The starting design is an 83-residue helical minibinder that rests its first and third helices against a YdhG-like domain-containing protein from Actinomycetes.

Target sequence: MGTVTDYLAAIDDAGRRAALTRVIDLARQVVPDAEEGMGYGMPALRHRGKPLVAVVWAAKHLSVFPFSSAVVDAVAGDLDGFSLSKGTIRFTEDRPVPDAVVARLVRLRADEIEGRR

Starting design: DDDDDDDDEEDEEELYELYERMFIVVEEGGEDRLERLERIERRLERLQRRMRRRGRSNYYVNRMIEGLLRFLQQEIRELREQQ

This is the structural model for those sequences.
Amino acid sequence: MGTVTDYLAAIDDAGRRAALTRVIDLARQVVPDAEEGMGYGMPALRHRGKPLVAVVWAAKHLSVFPFSSAVVDAVAGDLDGFSLSKGTIRFTEDRPVPDAVVARLVRLRADEIEGRR
Amino acid sequence: DDDDDDDDEEDEEELYELYERMFIVVEEGGEDRLERLERIERRLERLQRRMRRRGRSNYYVNRMIEGLLRFLQQEIRELREQQ
Repeated sequence: MGTVTDYLAAIDDAGRRAALTRVIDLARQVVPDAEEGMGYGMPALRHRGKPLVAVVWAAKHLSVFPFSSAVVDAVAGDLDGFSLSKGTIRFTEDRPVPDAVVARLVRLRADEIEGRR
Repeated sequence: DDDDDDDDEEDEEELYELYERMFIVVEEGGEDRLERLERIERRLERLQRRMRRRGRSNYYVNRMIEGLLRFLQQEIRELREQQ
């Protein structure tokens, strides 16, 4: 069992679990060799020894952590109406981050890790 | 007569604020990084104690706090050894 898999499996609410699982599934489609591990103290997918992306469940929202303020900035224009911080994108089950935006943020973070422009 | 939901939301918001501050400090670096991380660690420890006293934090929030504290303590230890 991996860190991210265990975290998701322990979520009681099926809808919230599915929403976070969707983000992780998309991330794995973008980076098929991503490994489960830890990033900044939370369960995270990792790529080439660096944190790629994490998801978090909280009482009032869900979060995607791409571990990069530059990545959040780059996708912010597609996320009008979402609550953003330098390292976090907050969403809800009723208003998920669109699949294309998830795929793009993961690709951008993977490019950073790989040293690509 | 209980505002439990509001108190839980305030505690969770502080947790995410401290995570975001920790993330920024680690990414930006700087000569005062040790002092800034030490301040974040103290605030996380106070937050953890407050949430435990109120008995309302869920399993996942507790695991996040524990993970963040473990990460911070390791970072602080490594920075102190460089001095």

All the structures and binding effects described here are computed, and none has been measured in a lab.

Helix 1 makes most of the contact. Its Tyr19, Met22 and Phe23 gather around the target's Tyr40, with the two aromatics also reaching target Phe65 and Phe67, respectively. Helix 3 sets Tyr60 against target Tyr7 and Ala10, and Met64 against target Met42. Each mutant is built on the current lead, initially this design, and compared with it.

What does Glu9Asp do in helix 1? Predicted binding is essentially unchanged, and the lead stays. The glutamate forms a salt bridge with the target's Lys60, while the shorter aspartate only grazes that lysine and Ala59. The bridge seems to contribute little.

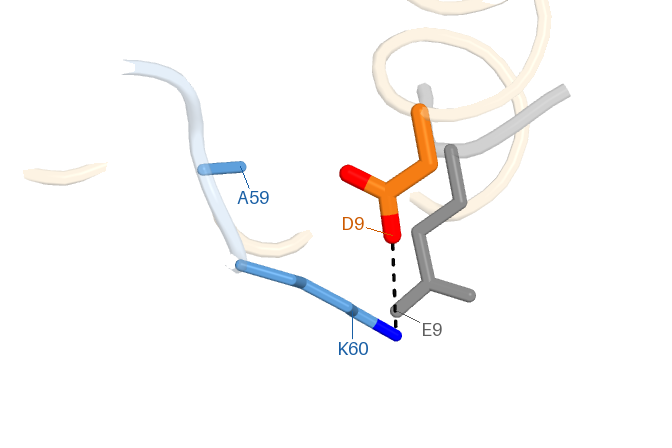
Glu9Asp beside target Ala59 and Lys60, with the old side chain in gray, the new one in orange and target residues in blue. Only one of the repeated predictions is pictured each time, with dashes for its possible hydrogen bonds; the description keeps to bonds found in a majority of the models.

How about Glu20Asn, further along the same helix? This substitution is computed to be neutral and is not kept. Asparagine preserves the hydrogen bond to target Ser85 and adds one to the backbone of Gly87, so a negative charge appears unnecessary here.

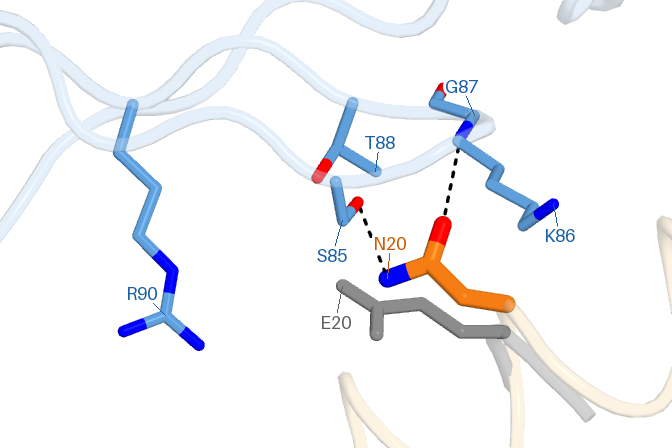
Glu20Asn near target Ser85, Gly87 and Thr88.

What happens with Met64Leu in helix 3? The mutant is about level with the current lead in predicted binding, so methionine remains. Both side chains lie against the target's Met42, as might be expected of two hydrophobic residues of similar size.

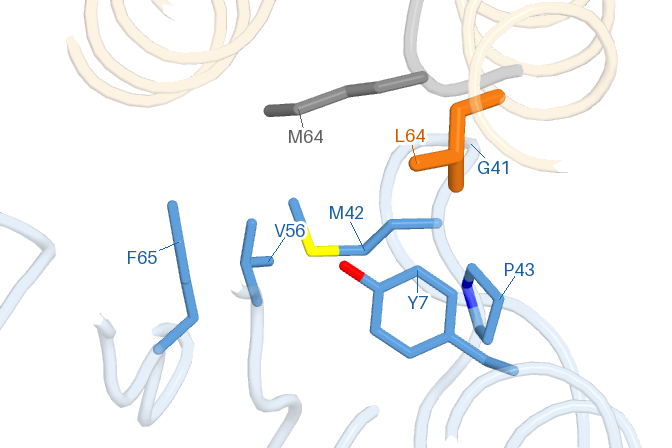
Met64Leu with target Tyr7, Met42 and Pro43.

And Tyr60Leu, a turn earlier? This mutant is a better predicted binder and becomes the current lead. Tyrosine rests on target Tyr7 and Ala10, whereas leucine meets Tyr7, Ile11 and Trp57. The compact, branched side chain probably fits more snugly among these hydrophobic groups than a long, flat ring.

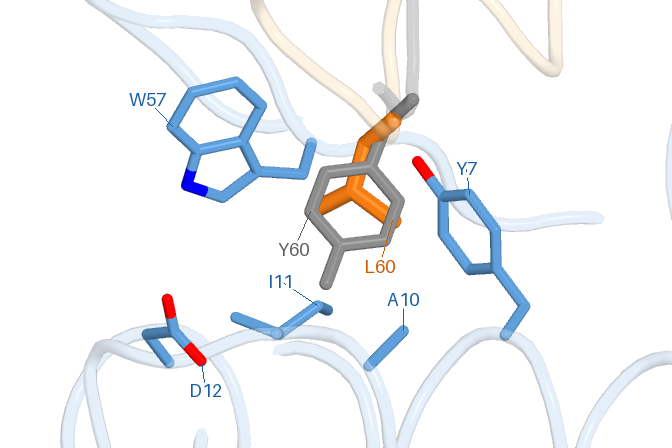
Tyr60Leu among target Tyr7, Ala10, Ile11 and Trp57.

Back in helix 1, what comes of Glu12Val? It is computed to be strongly unfavorable and is dropped. Glutamate lies against target Ala58 and Ala59 and hydrogen-bonds to the latter's backbone. With valine, the binder can no longer be placed with confidence. Branching close to the backbone might be awkward here, but there are no reliable new contacts to test that idea.

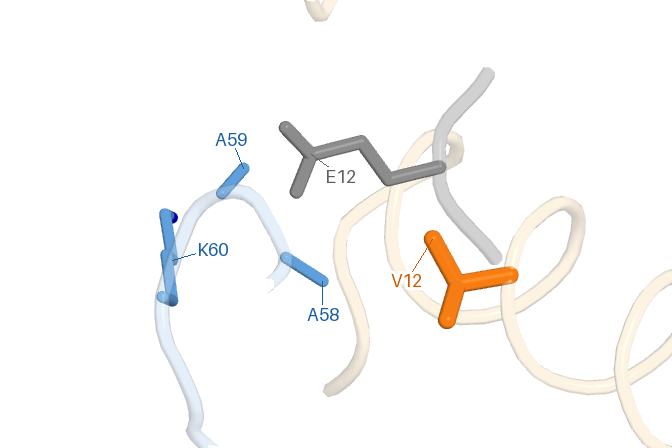
Glu12Val beside target Ala58, Ala59 and Lys60.

What is the effect of Tyr19Phe in the middle of helix 1? The substitution is computed to be favorable and is carried forward. Both rings sit against the target's Met42 and Phe65, so the contacts alone don't explain the gain. Plausibly, this greasy site prefers a ring with no hydroxyl to strip of water.

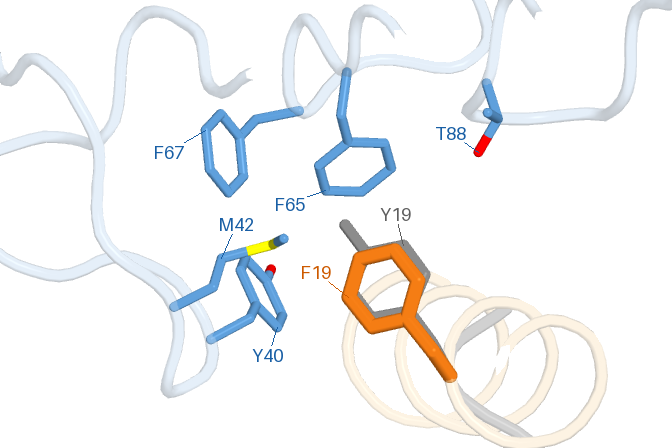
Tyr19Phe with target Tyr40, Met42 and Phe65.

How does Leu60Pro fare in helix 3? It is a far poorer predicted binder, and leucine stays. Proline keeps no stable hold on the target's Tyr7, Ala10, Ile11 or Trp57, all of which leucine touches. Binder Asn58 also leaves target Trp57, and binder Phe71 leaves target Gly41. Proline's short reach and constrained backbone may together shift the whole helix.

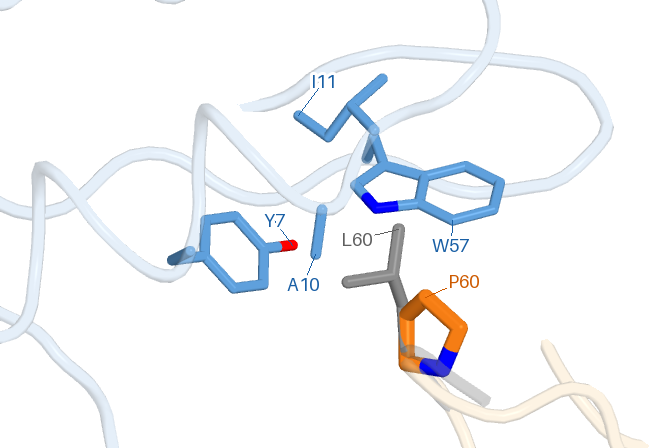
Leu60Pro near target Tyr7, Ala10, Ile11 and Trp57.

What if Glu12Pro and Leu60Ile come together? Predicted binding hardly moves, and neither is adopted. Proline gives up the hydrogen bond to target Ala59 and rests on Ala58, while the binder's Asp11 takes over bonding to the Ala59 backbone. Isoleucine retains only target Tyr7 from leucine's partners. The two effects can't be separated, but position 12 evidently need not supply that hydrogen bond itself, which leaves the valine result unexplained.

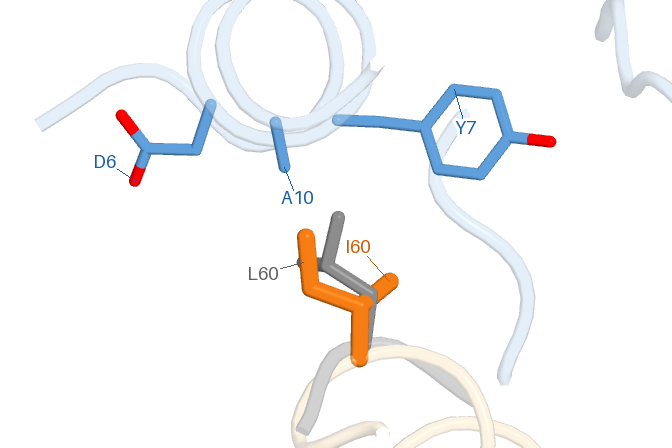
Leu60Ile near target Tyr7 and Ala10, with the old binder laid onto the new pose.

Where does Glu20Tyr leave the design? Its predicted binding is about the same, so the current lead stands. Hydrogen bonds to target Ser85 and Thr88 give way to a ring lying against Lys86 and Gly87, and binder Ile24 loses touch with that lysine. This target loop seems to accept either polar or aromatic company.

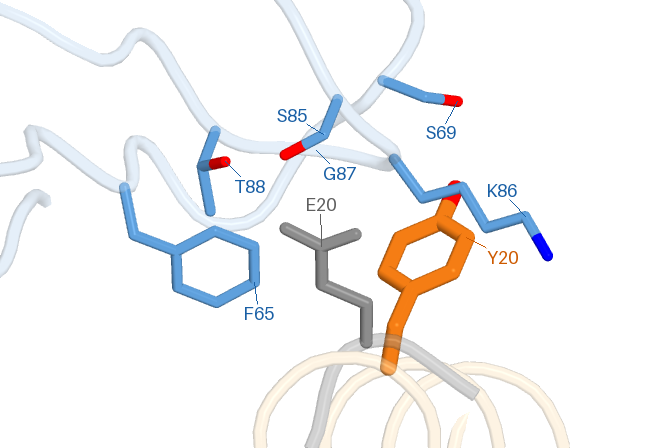
Glu20Tyr along the target loop from Ser85 to Thr88.

What about Phe23Glu, one turn on? The substitution is computed to be highly unfavorable and is discarded. Phenylalanine nestles among the target's Tyr40, Phe65, Phe67 and Gly87, while the glutamate mutant has no dependable binding pose. Burying a charge among aromatic rings, and losing the packing against them, is the likely cost.

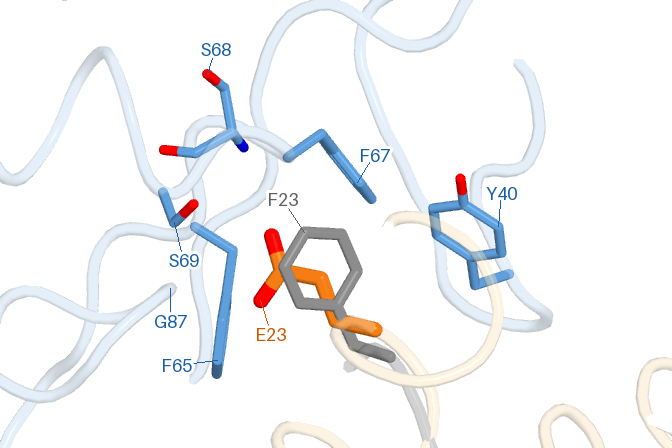
Phe23Glu among target Tyr40, Phe65, Phe67 and Gly87.

What does Leu68Ile bring to helix 3? The result is a better predicted binder, which takes over as the lead. Either isomer merely brushes target Tyr40 and Gly41, so direct contact doesn't account for it. Elsewhere, binder Phe19 gains target Tyr40, binder Met64 gains target Tyr7, and binder Glu20 bonds to the backbone of target Gly87, though binder Tyr16 leaves target His61. A small adjustment in how the helices sit may be responsible.

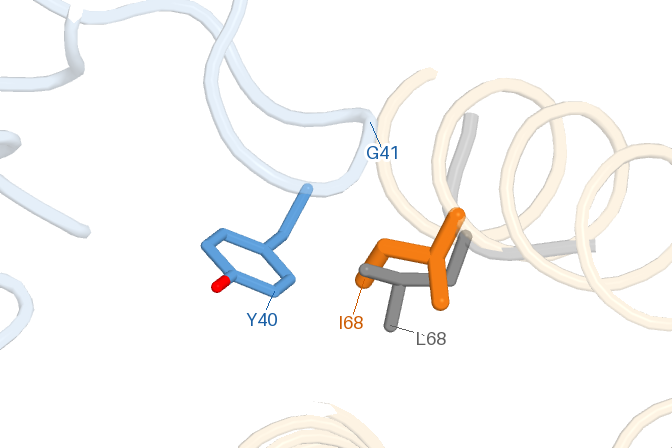
Leu68Ile beside target Tyr40 and Gly41.

How does Met64Tyr compare? It is a poorer predicted binder, so methionine is retained. In the current lead, methionine spans the target's Tyr7, Met42 and Pro43. Tyrosine keeps Tyr7 and Pro43, and binder Ile68 picks up Met42. Since leucine was tolerated earlier, the ring's bulk and rigidity are plausible culprits.

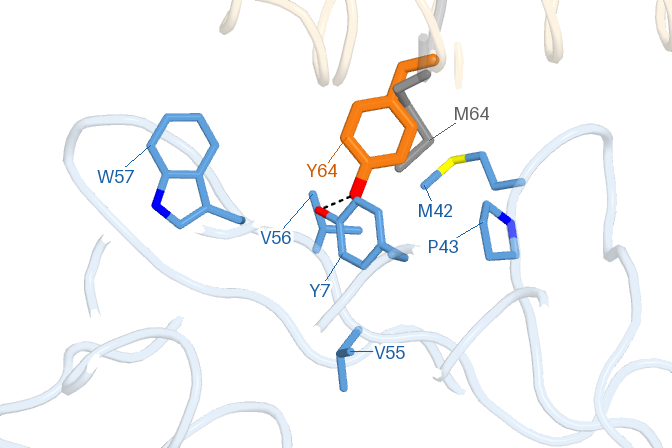
Met64Tyr with target Tyr7, Met42 and Pro43.

What do Glu12Gln and Phe23Trp do as a pair? Together they are computed to be favorable, and both enter the lead. Glutamine holds target Ala58 and the Ala59 backbone just as glutamate did. Tryptophan keeps phenylalanine's contacts with target Tyr40, Phe65 and Phe67 and extends to Ser68, Ser69, Lys86 and Gly87. Binder Glu20 also gains a hydrogen bond to the target's Lys86 backbone. Fuller packing by the larger ring is an appealing explanation, but neither substitution is tested alone.

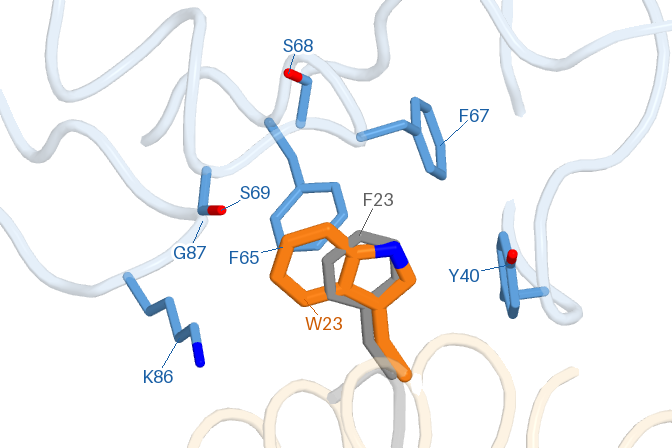
Phe23Trp among target Tyr40, Phe65, Phe67, Ser68, Ser69, Lys86 and Gly87.

And the combination of Phe19Ser and Ile68Val? This mutant is a poorer predicted binder and is set aside. Phenylalanine presses against target Tyr40, Met42 and Phe65, whereas serine scarcely reaches Met42. With valine, position 68 loses its backbone hydrogen bond to target Gly41. Binder Trp23 also slips off target Phe65 and Ser69. Shrinking these side chains probably leaves the interface underfilled, though the blame can't be divided between them.

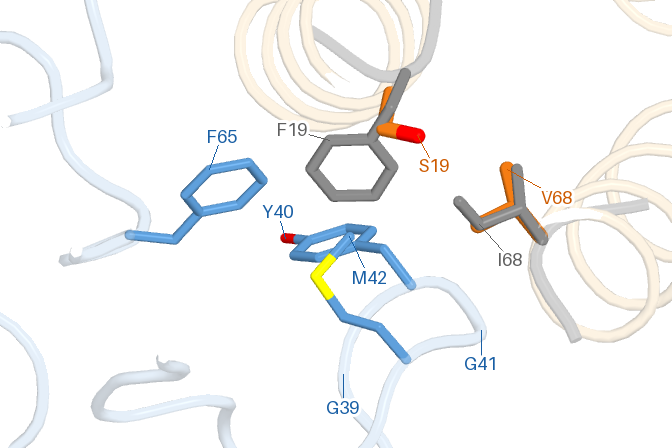
Phe19Ser and Ile68Val near target Tyr40, Gly41, Met42 and Phe65.

What follows from Glu27Gln, late in helix 1? The computed effect is negligible, and glutamate stays. It lies against the target's Tyr40 and hydrogen-bonds to it, while glutamine makes only glancing contact. The salt bridge from binder Glu28 to target Lys86 also disappears, suggesting that these peripheral polar links are dispensable.

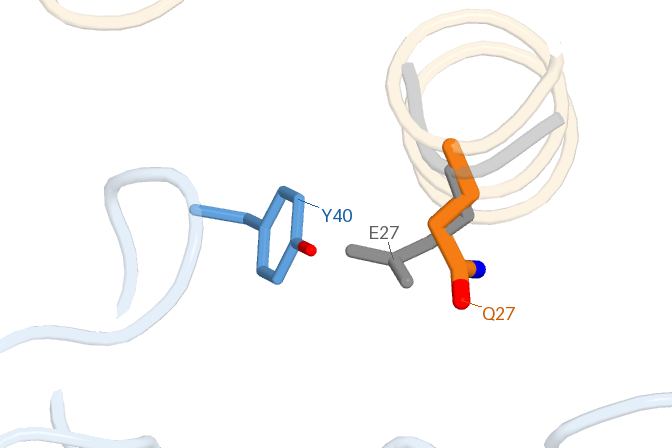
Glu27Gln beside target Tyr40.

How do Tyr16Leu and Met64Leu behave together? In predicted binding they roughly match the current lead, which is retained. Leu16 still rests on target Val56 but lacks tyrosine's hydrogen bond to the Trp57 backbone. Binder Glu9, meanwhile, gains a salt bridge with target Lys60. Leu64 keeps target Tyr7 and Pro43 and loses Met42, just as tyrosine did, so that lost contact alone is unlikely to explain the Met64Tyr result.

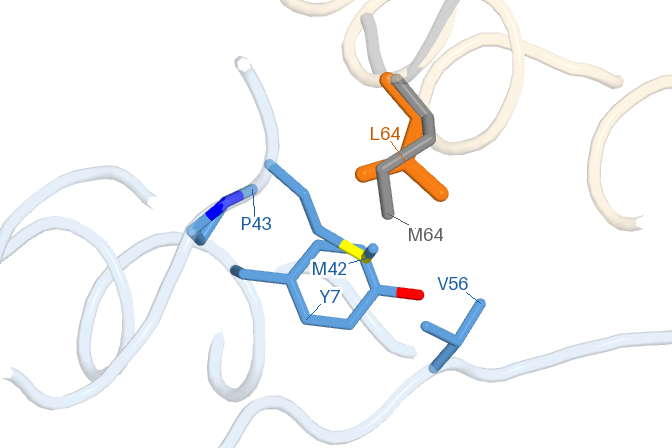
Met64Leu near target Tyr7, Met42 and Pro43.

What does Gly67Ser do in helix 3? It makes no appreciable difference to predicted binding and is not carried forward. Glycine hardly touches target Gly41, and serine hydrogen-bonds to its backbone. The binder's Ile68, however, trades its own backbone bond to Gly41 for packing against that residue and Met42, so the changes may cancel.

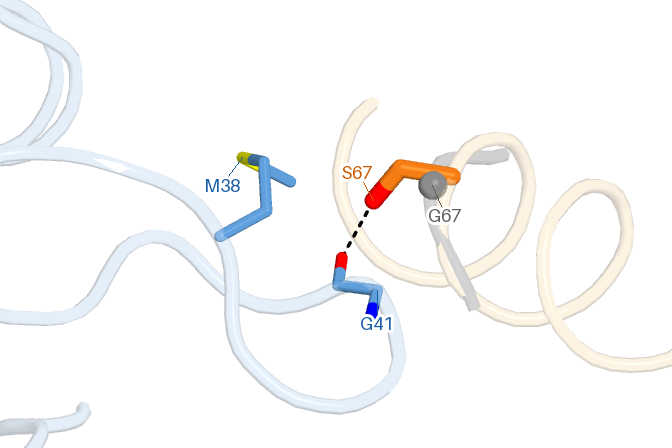
Gly67Ser with target Met38 and Gly41.

What about Phe19Ile? This substitution is computed to be unfavorable, and phenylalanine remains. Isoleucine holds on to target Phe65 but lets go of Tyr40 and Met42, and binder Trp23 loses target Ser69. Hydrophobicity alone seems insufficient, as the site appears to need the breadth of a ring.

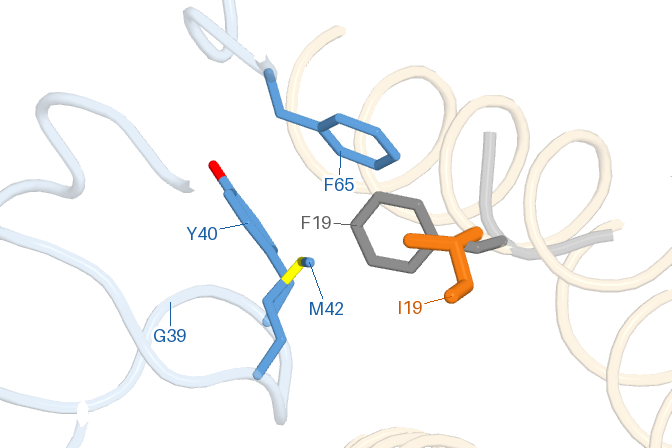
Phe19Ile among target Tyr40, Met42 and Phe65.

How do Leu47Ile in helix 2 and Tyr59His in helix 3 play out? The pair is computed to be neutral, leaving the lead unchanged. Position 47 has no lasting contact with the target in either form. Tyr59 has none either, and histidine only skims the target's Ala10 and Asp12. Some polar contacts rearrange elsewhere, with no apparent net effect.

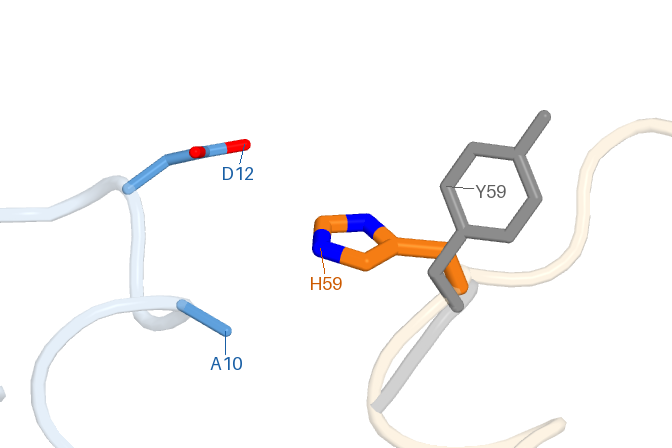
Tyr59His near target Ala10 and Asp12.

The best design overall carries Glu12Gln, Tyr19Phe, Phe23Trp, Tyr60Leu and Leu68Ile. It is a far better predicted binder than the starting design, and its interface is modelled with confidence.

Final design: DDDDDDDDEEDQEELYELFERMWIVVEEGGEDRLERLERIERRLERLQRRMRRRGRSNYLVNRMIEGILRFLQQEIRELREQQ

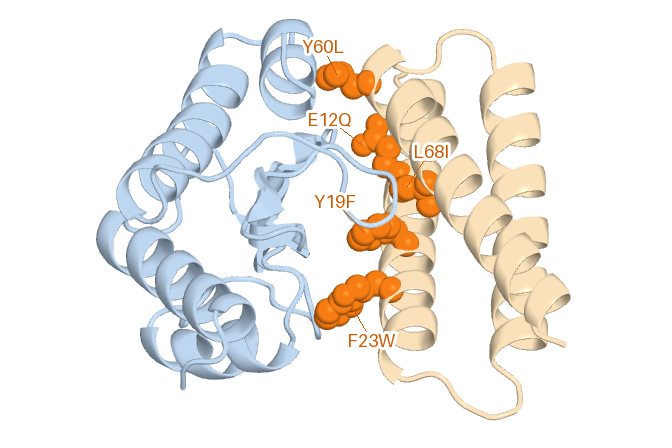
The final complex, with the target in pale blue, the binder in pale orange and the side chains that differ from the start as orange spheres.

For this target, the predictions favor well-fitted hydrophobic packing. Binder positions 19 and 23 appear to carry helix 1, and both do best with aromatics. Phenylalanine at 19 spans target Tyr40, Met42 and Phe65, while tryptophan at 23, introduced alongside Gln12, reaches from the target's aromatic cluster to Lys86 and Gly87. On helix 3, the preferred residues are leucine at 60 against target Tyr7, Ile11 and Trp57, methionine or leucine at 64 near target Met42 and Pro43, and isoleucine at 68 beside target Gly41.

The polar contacts at binder positions 9, 20 and 27 leave room for variation, and glutamine or glutamate suits position 12 beside the target's Ala59. The predictions argue against a negative charge at 23, a smaller nonaromatic residue at 19, proline at 60, tyrosine at 64 and valine at 12.